How does an antibody grip a mostly helical patch with little formal charge? This site, on a DUF1877 domain-containing protein from Micromonosporaceae, mixes small alanines and serines with leucine, methionine and histidine, so a binder must cover nonpolar surface while satisfying nearby polar groups. All structures and outcomes here are computed predictions, and none comes from an assay.

Target: MWGSAAARSLGATFLPQLADITEENRGNLQVPPDRLGAFGQECTLLAENVDHLSAMTGYDRDRILHYLTNMQNAIERAKTVGGGIIIW

Starting antibody Fv: VH: QVQLKESGPGLVAPSQSLSITCTVSGLSLTDYAINWVRQPPGKGLEWLGMIFHNGVTAYNSTLKSRLSISKDNSKSQIFLKMNSLQTIDDARYYCVREEFGKFLLDYWGQGTLVTVSA VL: QAVVTQESALTTSPGETVTLTCRSSTGAVTKNHPANWVQEKPDHLFTGLIGATDKRIPGVPARFSGSLIGDKAALTITGAQTEDEAIYFCALLHNEQYVFGGGTKLTVL

Predicted structure:
């Protein structure tokens, strides 16, 4: 789902990295503290377009929103402690 | 006035490559997606692929290895390239507008006939 | 790979209501499989009618409507007219790909 043409057509660049398994990232998304704002904006953009994502990919709308909400909550927690995020 | 017009080679030899240009007017390619569809003689429609407003592409999975879609926003042109043509690729080729996020295949070009002939 | 199936041919009369259907081999057609309906008339003239399952494209006569009926997408022509004699294709969106049905030839007698 995150590596889909639908996500990329919306301008996503962080979440698609979860689909790009390499030796360096090992299927993880790593976001340093200075990039948390941009990642949060991407999550918001995708959530605003969830009906498009769901229709293009066939993934359940509410499950997409659930994942995006969890990521946004993780971003806020990381900002509070001045750290980054790793998502697998 | 939205218009789409396909321009292609007409006749192509087997094993050669096909290049078709779709020229659009009355719309900005930064706002719309363009789909490619073909109709073999006496048969139904087959979706080939699309290019989104931002240049991301999606392809018919059975044809993906032979297809490439690109565009030039400043020239209002979209390009379809297909490699290794055979007679099964005889068809009228169409470009079709789709507004991003709307799932409406609303404006169709007149199509251009491509014949693969020895 | 999904296969999209339509009636090969239907016959109706002027003033009658006729419904064309569009079925997917993968299961029920839902709102997560946006349907398009396209009309083909002689000399390869294609006109979009319905997209996003039930959204009429601007300029399309109100007698054309799209819906989901049971497990299928449907195109309904309420009060068919002789000029509606044409071939009608549906396309369903499956995994970021449109898949067209074989087309239904509608005859209006």
């Amino acid at each position: 789902m995150w590596g889909s043409a639908a996500a990329r057509s919306l301008g996503a660049t962080f979440l698609p990295q979860l689909a790009d398994i390499t030796e360096e990232n090992r299927g993880n998304l790593q976001v340093p503290p200075d990039r948390l704002g941009a990642f949060g904006q991407e999550c918001t953009l995708l959530a605003e377009n969830v009906d498009h994502l769901s229709a293009m990919t066939g993934y359940d709308r509410d499950r997409i929103l659930h994942y995006l909400t969890n990521m946004q909550n993780a971003i806020e927690r990381a900002k509070t402690v001045g750290g980054g995020i790793i998502i697998w | 006035q939205v218009q789409l017009k396909e321009s292609g080679p007409g006749l192509v030899a087997p094993s050669q490559s096909l290049s078709i240009t779709c020229t659009v007017s009355g719309l900005s390619l930064t706002d719309y997606a363009i789909n490619w569809v073909r109709q073999p003689p006496g048969k139904g429609l087959e979706w080939l692929g699309m290019i989104f407003h931002n240049g991301v592409t999606a392809y018919n999975s059975t044809l993906k290895s032979r297809l490439s879609i690109s565009k030039d926003n400043s020239k209002s042109q979209i390009f379809l390239k297909m490699n290794s043509l055979q007679t099964i690729d005889d068809a009228r080729y169409y470009c079709v507008r789709e507004e991003f996020g709307k799932f409406l295949l609303d404006y169709w070009g007149q199509g251009t006939l491509v014949t693969v002939s020895a | 790979q999904a296969v999209v199936t339509q009636e090969s041919a239907l016959t109706t009369s002027p003033g009658e209501t006729v419904t064309l259907t569009c079925r997917s081999s993968t299961g029920a057609v839902t709102k997560n499989h946006p349907a398009n309906w396209v009309q083909e008339k002689p000399d390869h003239l294609f006109t979009g009618l319905i997209g996003a399952t039930d959204k009429r494209i601007p300029g399309v006569p109100a007698r054309f409507s799209g819906s989901l009926i049971g497990d299928k997408a449907a195109l309904t022509i309420t009060g068919a007219q002789t000029e509606d004699e044409a071939i009608y294709f549906c396309a369903l969106l499956h995994n970021e790909q449109y898949v067209f049905g074989g087309g239904t030839k509608l005859t209006v007698l």

Numbering is sequential along each chain, and binder residues are marked VH or VL. Each variant is built on, and compared with, the best design so far, called the template.

## Variant 1

VH Phe100 rests on target Ser9, Leu10 and His52, VH Phe103 on His52, Ala55 and Met56, and VL Asn32 hydrogen-bonds to Ser54. Would you expect VH Phe100Leu, VH Phe103Arg and VL Asn32Ser to help engage the target?

Result: No, they should severely hinder engagement. No reliable pose emerges. Losing aromatic packing may be responsible, but the substitutions cannot be separated.

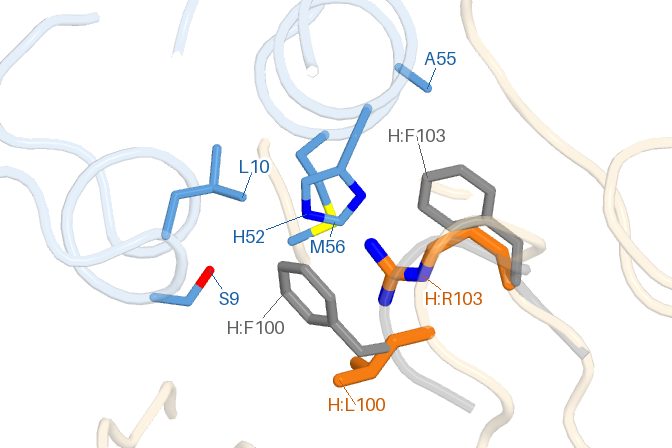
VH Phe103Arg and Phe100Leu on the template's pose near target His52 and Met56, with old side chains gray, new ones orange and target residues blue. The close-ups each come from a single predicted structure, whose polar contacts are dashed; the text counts only contacts that most of the models share.

## Variant 2

VL Asn95 only grazes target Met56 and Thr57. How does VL Asn95Ser look for binding?

Result: Unremarkable, with predicted binding about unchanged. Serine grazes the same residues, suggesting a peripheral position. The template stays.

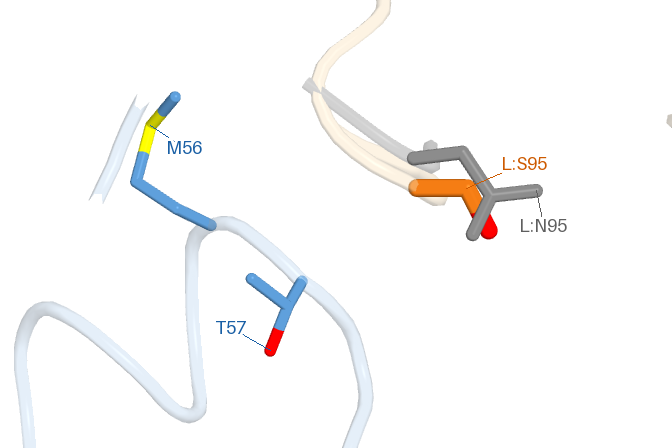
VL Asn95Ser beside target Met56 and Thr57.

## Variant 3

VL Asn32 hydrogen-bonds to target Ser54. Should VL Asn32Arg be considered a gain-of-binding variant?

Result: No, it is predicted to be neutral. The longer arginine bonds to the target's Gly58 backbone instead, apparently an even trade. Asparagine stays.

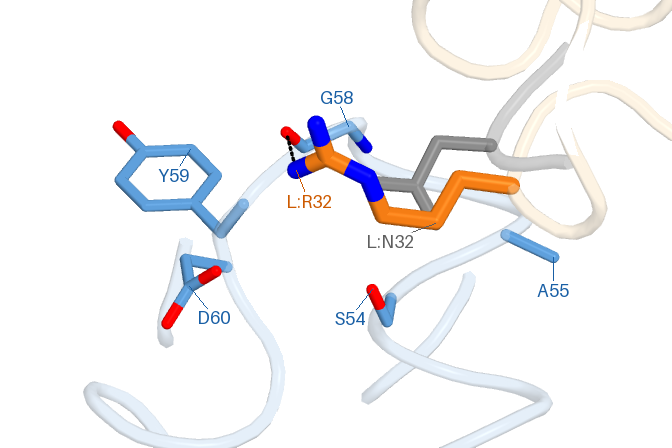
VL Asn32Arg near target Ser54 and Gly58.

## Variant 4

VH Ala58 brushes target Ala5, and VH Phe100 covers Ser9, Leu10 and His52. VL Glu96 lies against Ser4, Ala5 and Met56, hydrogen-bonding to the Ala5, Ala6 and Met56 backbone. Would VH Ala58Trp, VH Phe100Leu and VL Glu96Lys outcompete the template?

Result: No, the variant would plausibly lose badly. Its pose is uncertain. Lysine cannot accept hydrogen bonds as glutamate does, though tryptophan's bulk or the lost phenyl ring could also matter.

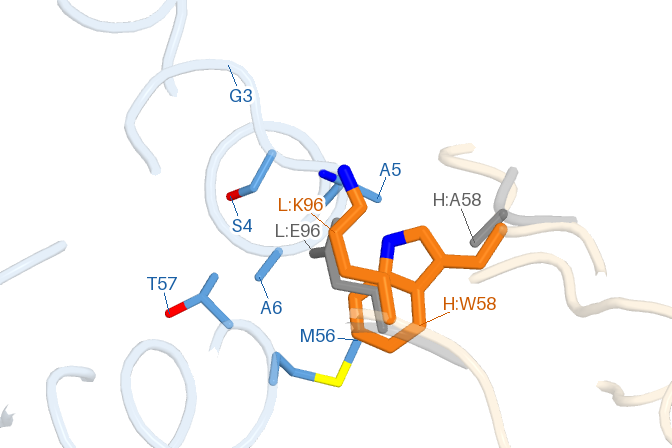
VL Glu96Lys and VH Ala58Trp on the template's pose near target Ala5, Ala6 and Met56.

## Variant 5

VH His53 skims target Ser9, VH Phe103 covers His52, Ala55 and Met56, VL Asn32 bonds to Ser54, and VL Pro34 meets Ala55. Is the combination of VH His53Tyr, VH Phe103Gly, VL Asn32Tyr and VL Pro34Phe a stronger binder, a weaker binder, or no change?

Result: A much weaker binder, by prediction, with no dependable pose. Glycine may leave a cavity while the new rings crowd their surroundings.

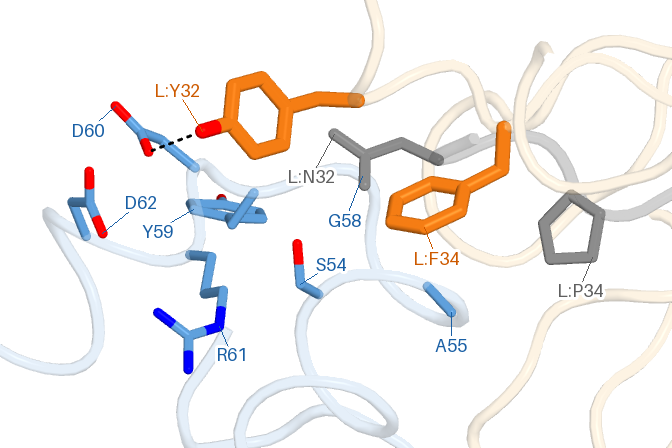
VL Asn32Tyr and Pro34Phe near target Ser54 and Ala55.

## Variant 6

VH Asn54 sits against target Ser9 and hydrogen-bonds to the Arg8 and Ser9 backbone. Would you expect VH Asn54Asp to help engagement?

Result: No, it should hinder it greatly. This substitution alone leaves the pose unresolved. Asparagine's amide probably donates to backbone carbonyls, whereas the similarly shaped aspartate would face them with negative charge and no donor.

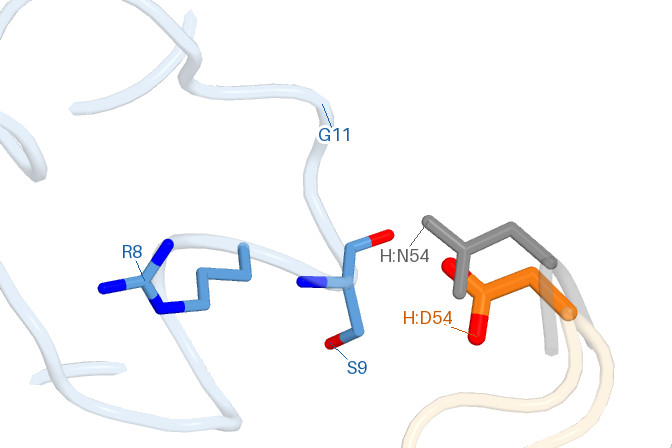
VH Asn54Asp beside target Arg8, Ser9 and Gly11.

## Variant 7

VH Asn54 bonds to the target's Arg8 and Ser9 backbone, VL Glu96 to that of Ala5, Ala6 and Met56, and VL Leu93 touches Met56. How do VH Asn54Asp, VL Leu93Asp and VL Glu96Val look for binding?

Result: Very poor; predicted binding deteriorates sharply, without a trustworthy pose. VH Asn54Asp does that alone, so the cost of the VL substitutions is unknown.

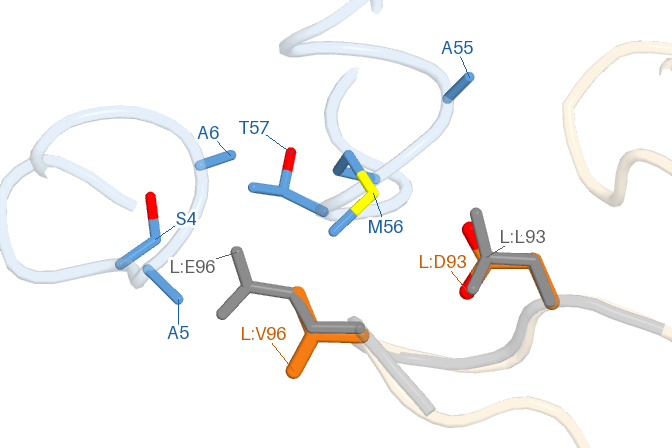
VL Glu96Val and Leu93Asp on the template's pose near target Ala5, Ala6 and Met56.

## Variant 8

VH Gly101 scarcely reaches target His52. Should VH Gly101Leu be considered a gain-of-binding variant?

Result: Yes, it is predicted to gain binding. Leucine packs against target His52, probably filling space that glycine leaves empty. This becomes the template.

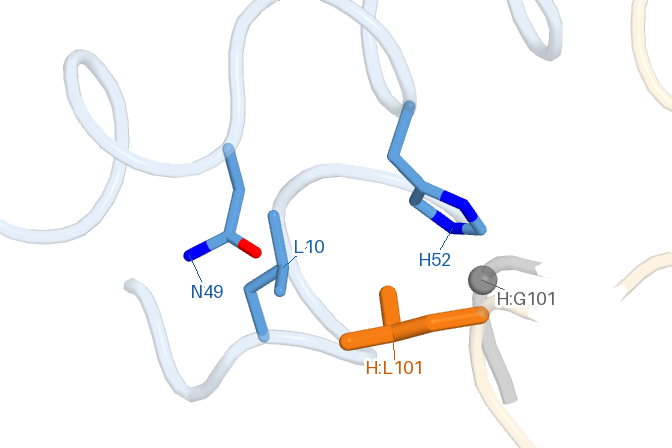
VH Gly101Leu near target Leu10, Asn49 and His52.

## Variant 9

VH Leu101 now meets target His52, VL Asn32 bonds to Ser54, and VL Pro34 touches Ala55. Would VH Leu101Phe, VL Asn32Ala and VL Pro34Tyr outcompete the template?

Result: No, they would plausibly lose by a wide margin. The model finds no convincing pose. Either ring might be too bulky, and variant 5 also has one at VL 34.

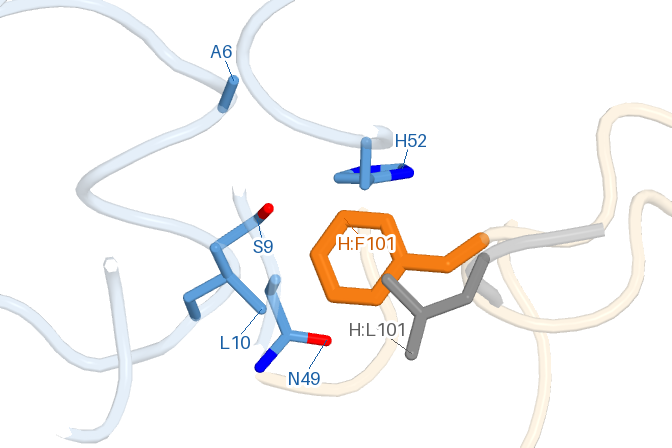
VH Leu101Phe on the template's pose near target Leu10 and His52.

## Variant 10

VH Phe52 contacts target Ser9, VH Val56 contacts Ala5, Arg8 and Ser9, VH Phe100 covers Ser9 and Leu10, and VH Phe103 covers His52, Ala55 and Met56. Where do VH Phe52Arg, Val56Asn, Phe100Trp and Phe103Tyr together belong: stronger binder, weaker binder, or no change?

Result: A far weaker predicted binder, with no settled pose. Added polarity and bulk may disrupt close packing, but no single cause is isolated.

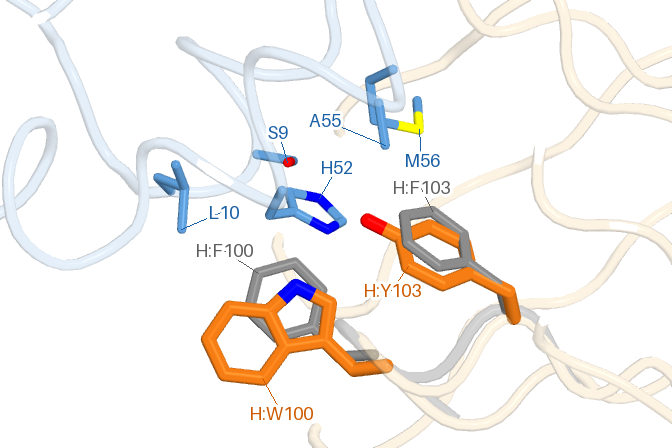
VH Phe103Tyr and Phe100Trp on the template's pose near target Leu10, His52 and Met56.

## Variant 11

VH Val56 contacts target Ala5, Arg8 and Ser9, VH Ala58 brushes Ala5, VL Asn32 bonds to Ser54, and VL Leu93 touches Met56. Would you expect VH Val56Tyr, VH Ala58Val, VL Asn32Val and VL Leu93Val to help engagement?

Result: No, they should hinder it. VH Tyr56 misses target Ser9, VL Val32 trades the hydrogen bond for contact with Ala55, and VH Leu101 gains Leu10. VL Val93 still reaches Met56, perhaps less snugly. These contacts do not clearly explain the loss.

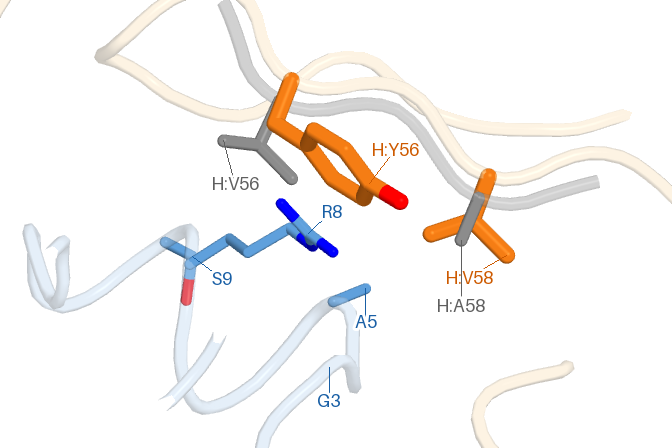
VH Val56Tyr and Ala58Val near target Ala5, Arg8 and Ser9.

## Variant 12

VH Leu101 lies against target His52, VH Phe103 covers His52, Ala55 and Met56, and VL Asn32 bonds to Ser54. How do VH Leu101Gly, VH Phe103Tyr and VL Asn32Leu look for binding?

Result: Poor; predicted binding deteriorates. VH Tyr103 adds a hydrogen bond to target His52, and VH Phe100 regains contact there, but glycine hardly reaches it and VL Leu32 loses the Ser54 bond. Undoing variant 8 probably contributes.

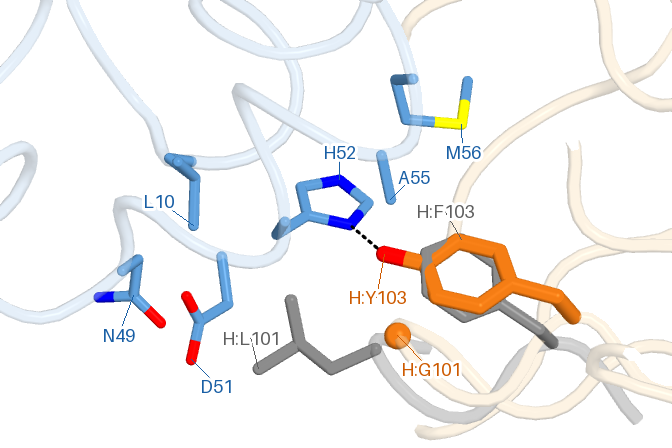
VH Phe103Tyr and Leu101Gly around target His52.

## Variant 13

VL Pro34 touches target Ala55, VL Leu93 touches Met56, and VL Thr53 has no lasting contact. Should VL Pro34Ala, Thr53Arg and Leu93Ile together be considered a gain-of-binding variant?

Result: Yes, a gain is predicted, and all three enter the template. VL Ile93 stays on target Met56, VL Ala34 and Arg53 make no stable contact, and VL Asn32 picks up Ala55. A subtle refit is possible, but the contacts leave the gain unexplained.

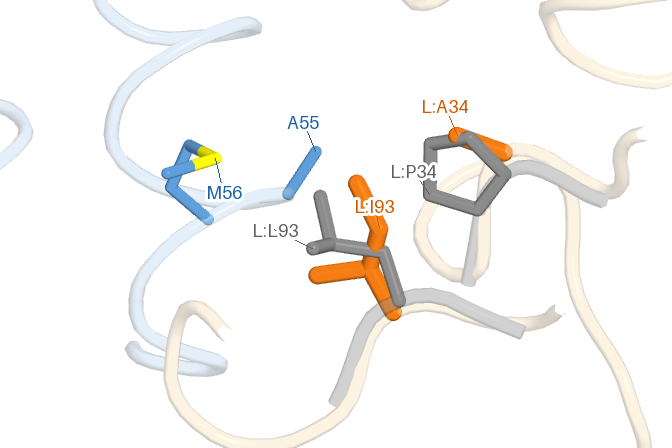
VL Leu93Ile and Pro34Ala near target Ala55 and Met56.

## Variant 14

VH Val56 contacts target Ala5, Arg8 and Ser9, and VH Ala58 brushes Ala5, while VH Ala33 and VL Ala35 have no persistent contact. Would VH Ala33Val, VH Val56Ile, VH Ala58Val and VL Ala35Val outcompete the template?

Result: Yes, plausibly they would, and all are carried forward. VH Ile56 keeps only target Ala5 and Arg8, VH Val58 still brushes Ala5, and VL Asn32 loses Ser54 and Ala55. Slightly larger aliphatic groups may firm up the loops, though the contacts show no clear reason.

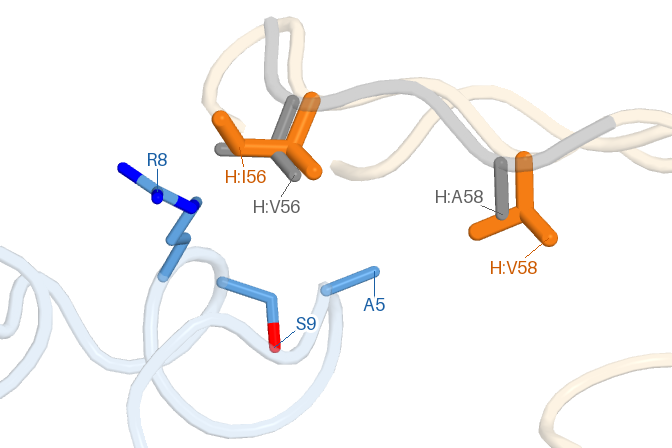
VH Val56Ile and Ala58Val near target Ala5, Arg8 and Ser9.

## Variant 15

VH Phe100 covers target Ser9 and Leu10, VH Leu101 meets His52, VH Phe103 covers His52, Ala55 and Met56, and VL Ala34 now grazes Ala55. Do VH Phe100Ile, VH Leu101Met, VH Phe103Tyr and VL Ala34Gly make a stronger binder, a weaker binder, or no change?

Result: A much weaker binder is predicted. VH Met101 extends to target Leu10 and Asn49, and VH Tyr103 hydrogen-bonds to His52, but VH Ile100 and VL Gly34 lose touch. Uncovering Ser9 may outweigh the additions.

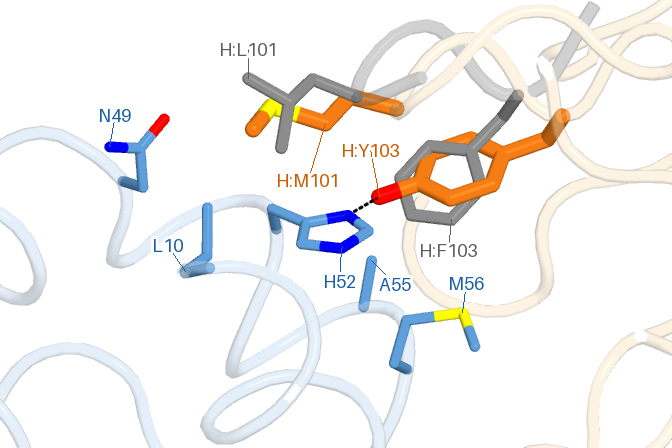
VH Phe103Tyr and Leu101Met near target Leu10, Asn49 and His52.

## What this target wants

Variant 14 is the best overall, predicted to bind far better than the start, with a confidently modelled interface.

Final design: VH: QVQLKESGPGLVAPSQSLSITCTVSGLSLTDYVINWVRQPPGKGLEWLGMIFHNGITVYNSTLKSRLSISKDNSKSQIFLKMNSLQTIDDARYYCVREEFLKFLLDYWGQGTLVTVSA VL: QAVVTQESALTTSPGETVTLTCRSSTGAVTKNHAVNWVQEKPDHLFTGLIGARDKRIPGVPARFSGSLIGDKAALTITGAQTEDEAIYFCALIHNEQYVFGGGTKLTVL

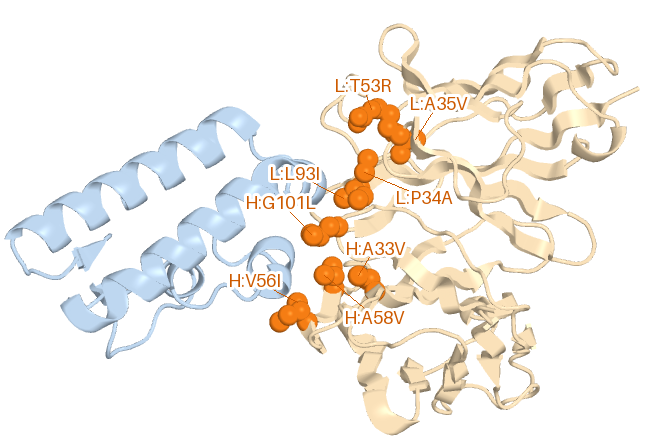
The final complex, with the target pale blue, the binder pale orange and side chains that differ from the start as orange spheres.

The predictions favor a nonpolar core: VH Phe52 and Phe100 over target Ser9, with Phe100 also on Leu10, VH Leu101 against His52, and VH Phe103 across His52, Ala55 and Met56. Medium-sized aliphatic side chains appear to suit VH 56, by target Ala5 and Arg8, and VL 93, on Met56. Polar anchoring comes from VH His53, VH Asn54 and VL Glu96, which hydrogen-bond to the target's backbone. VL 32 and 95 seem more forgiving.

The clearest thing to avoid is aspartate at VH 54. The predictions also disfavor replacing VH Phe100, VH Phe103 or VL Glu96, or placing a ring at VL 34, although those changes appear only in combinations.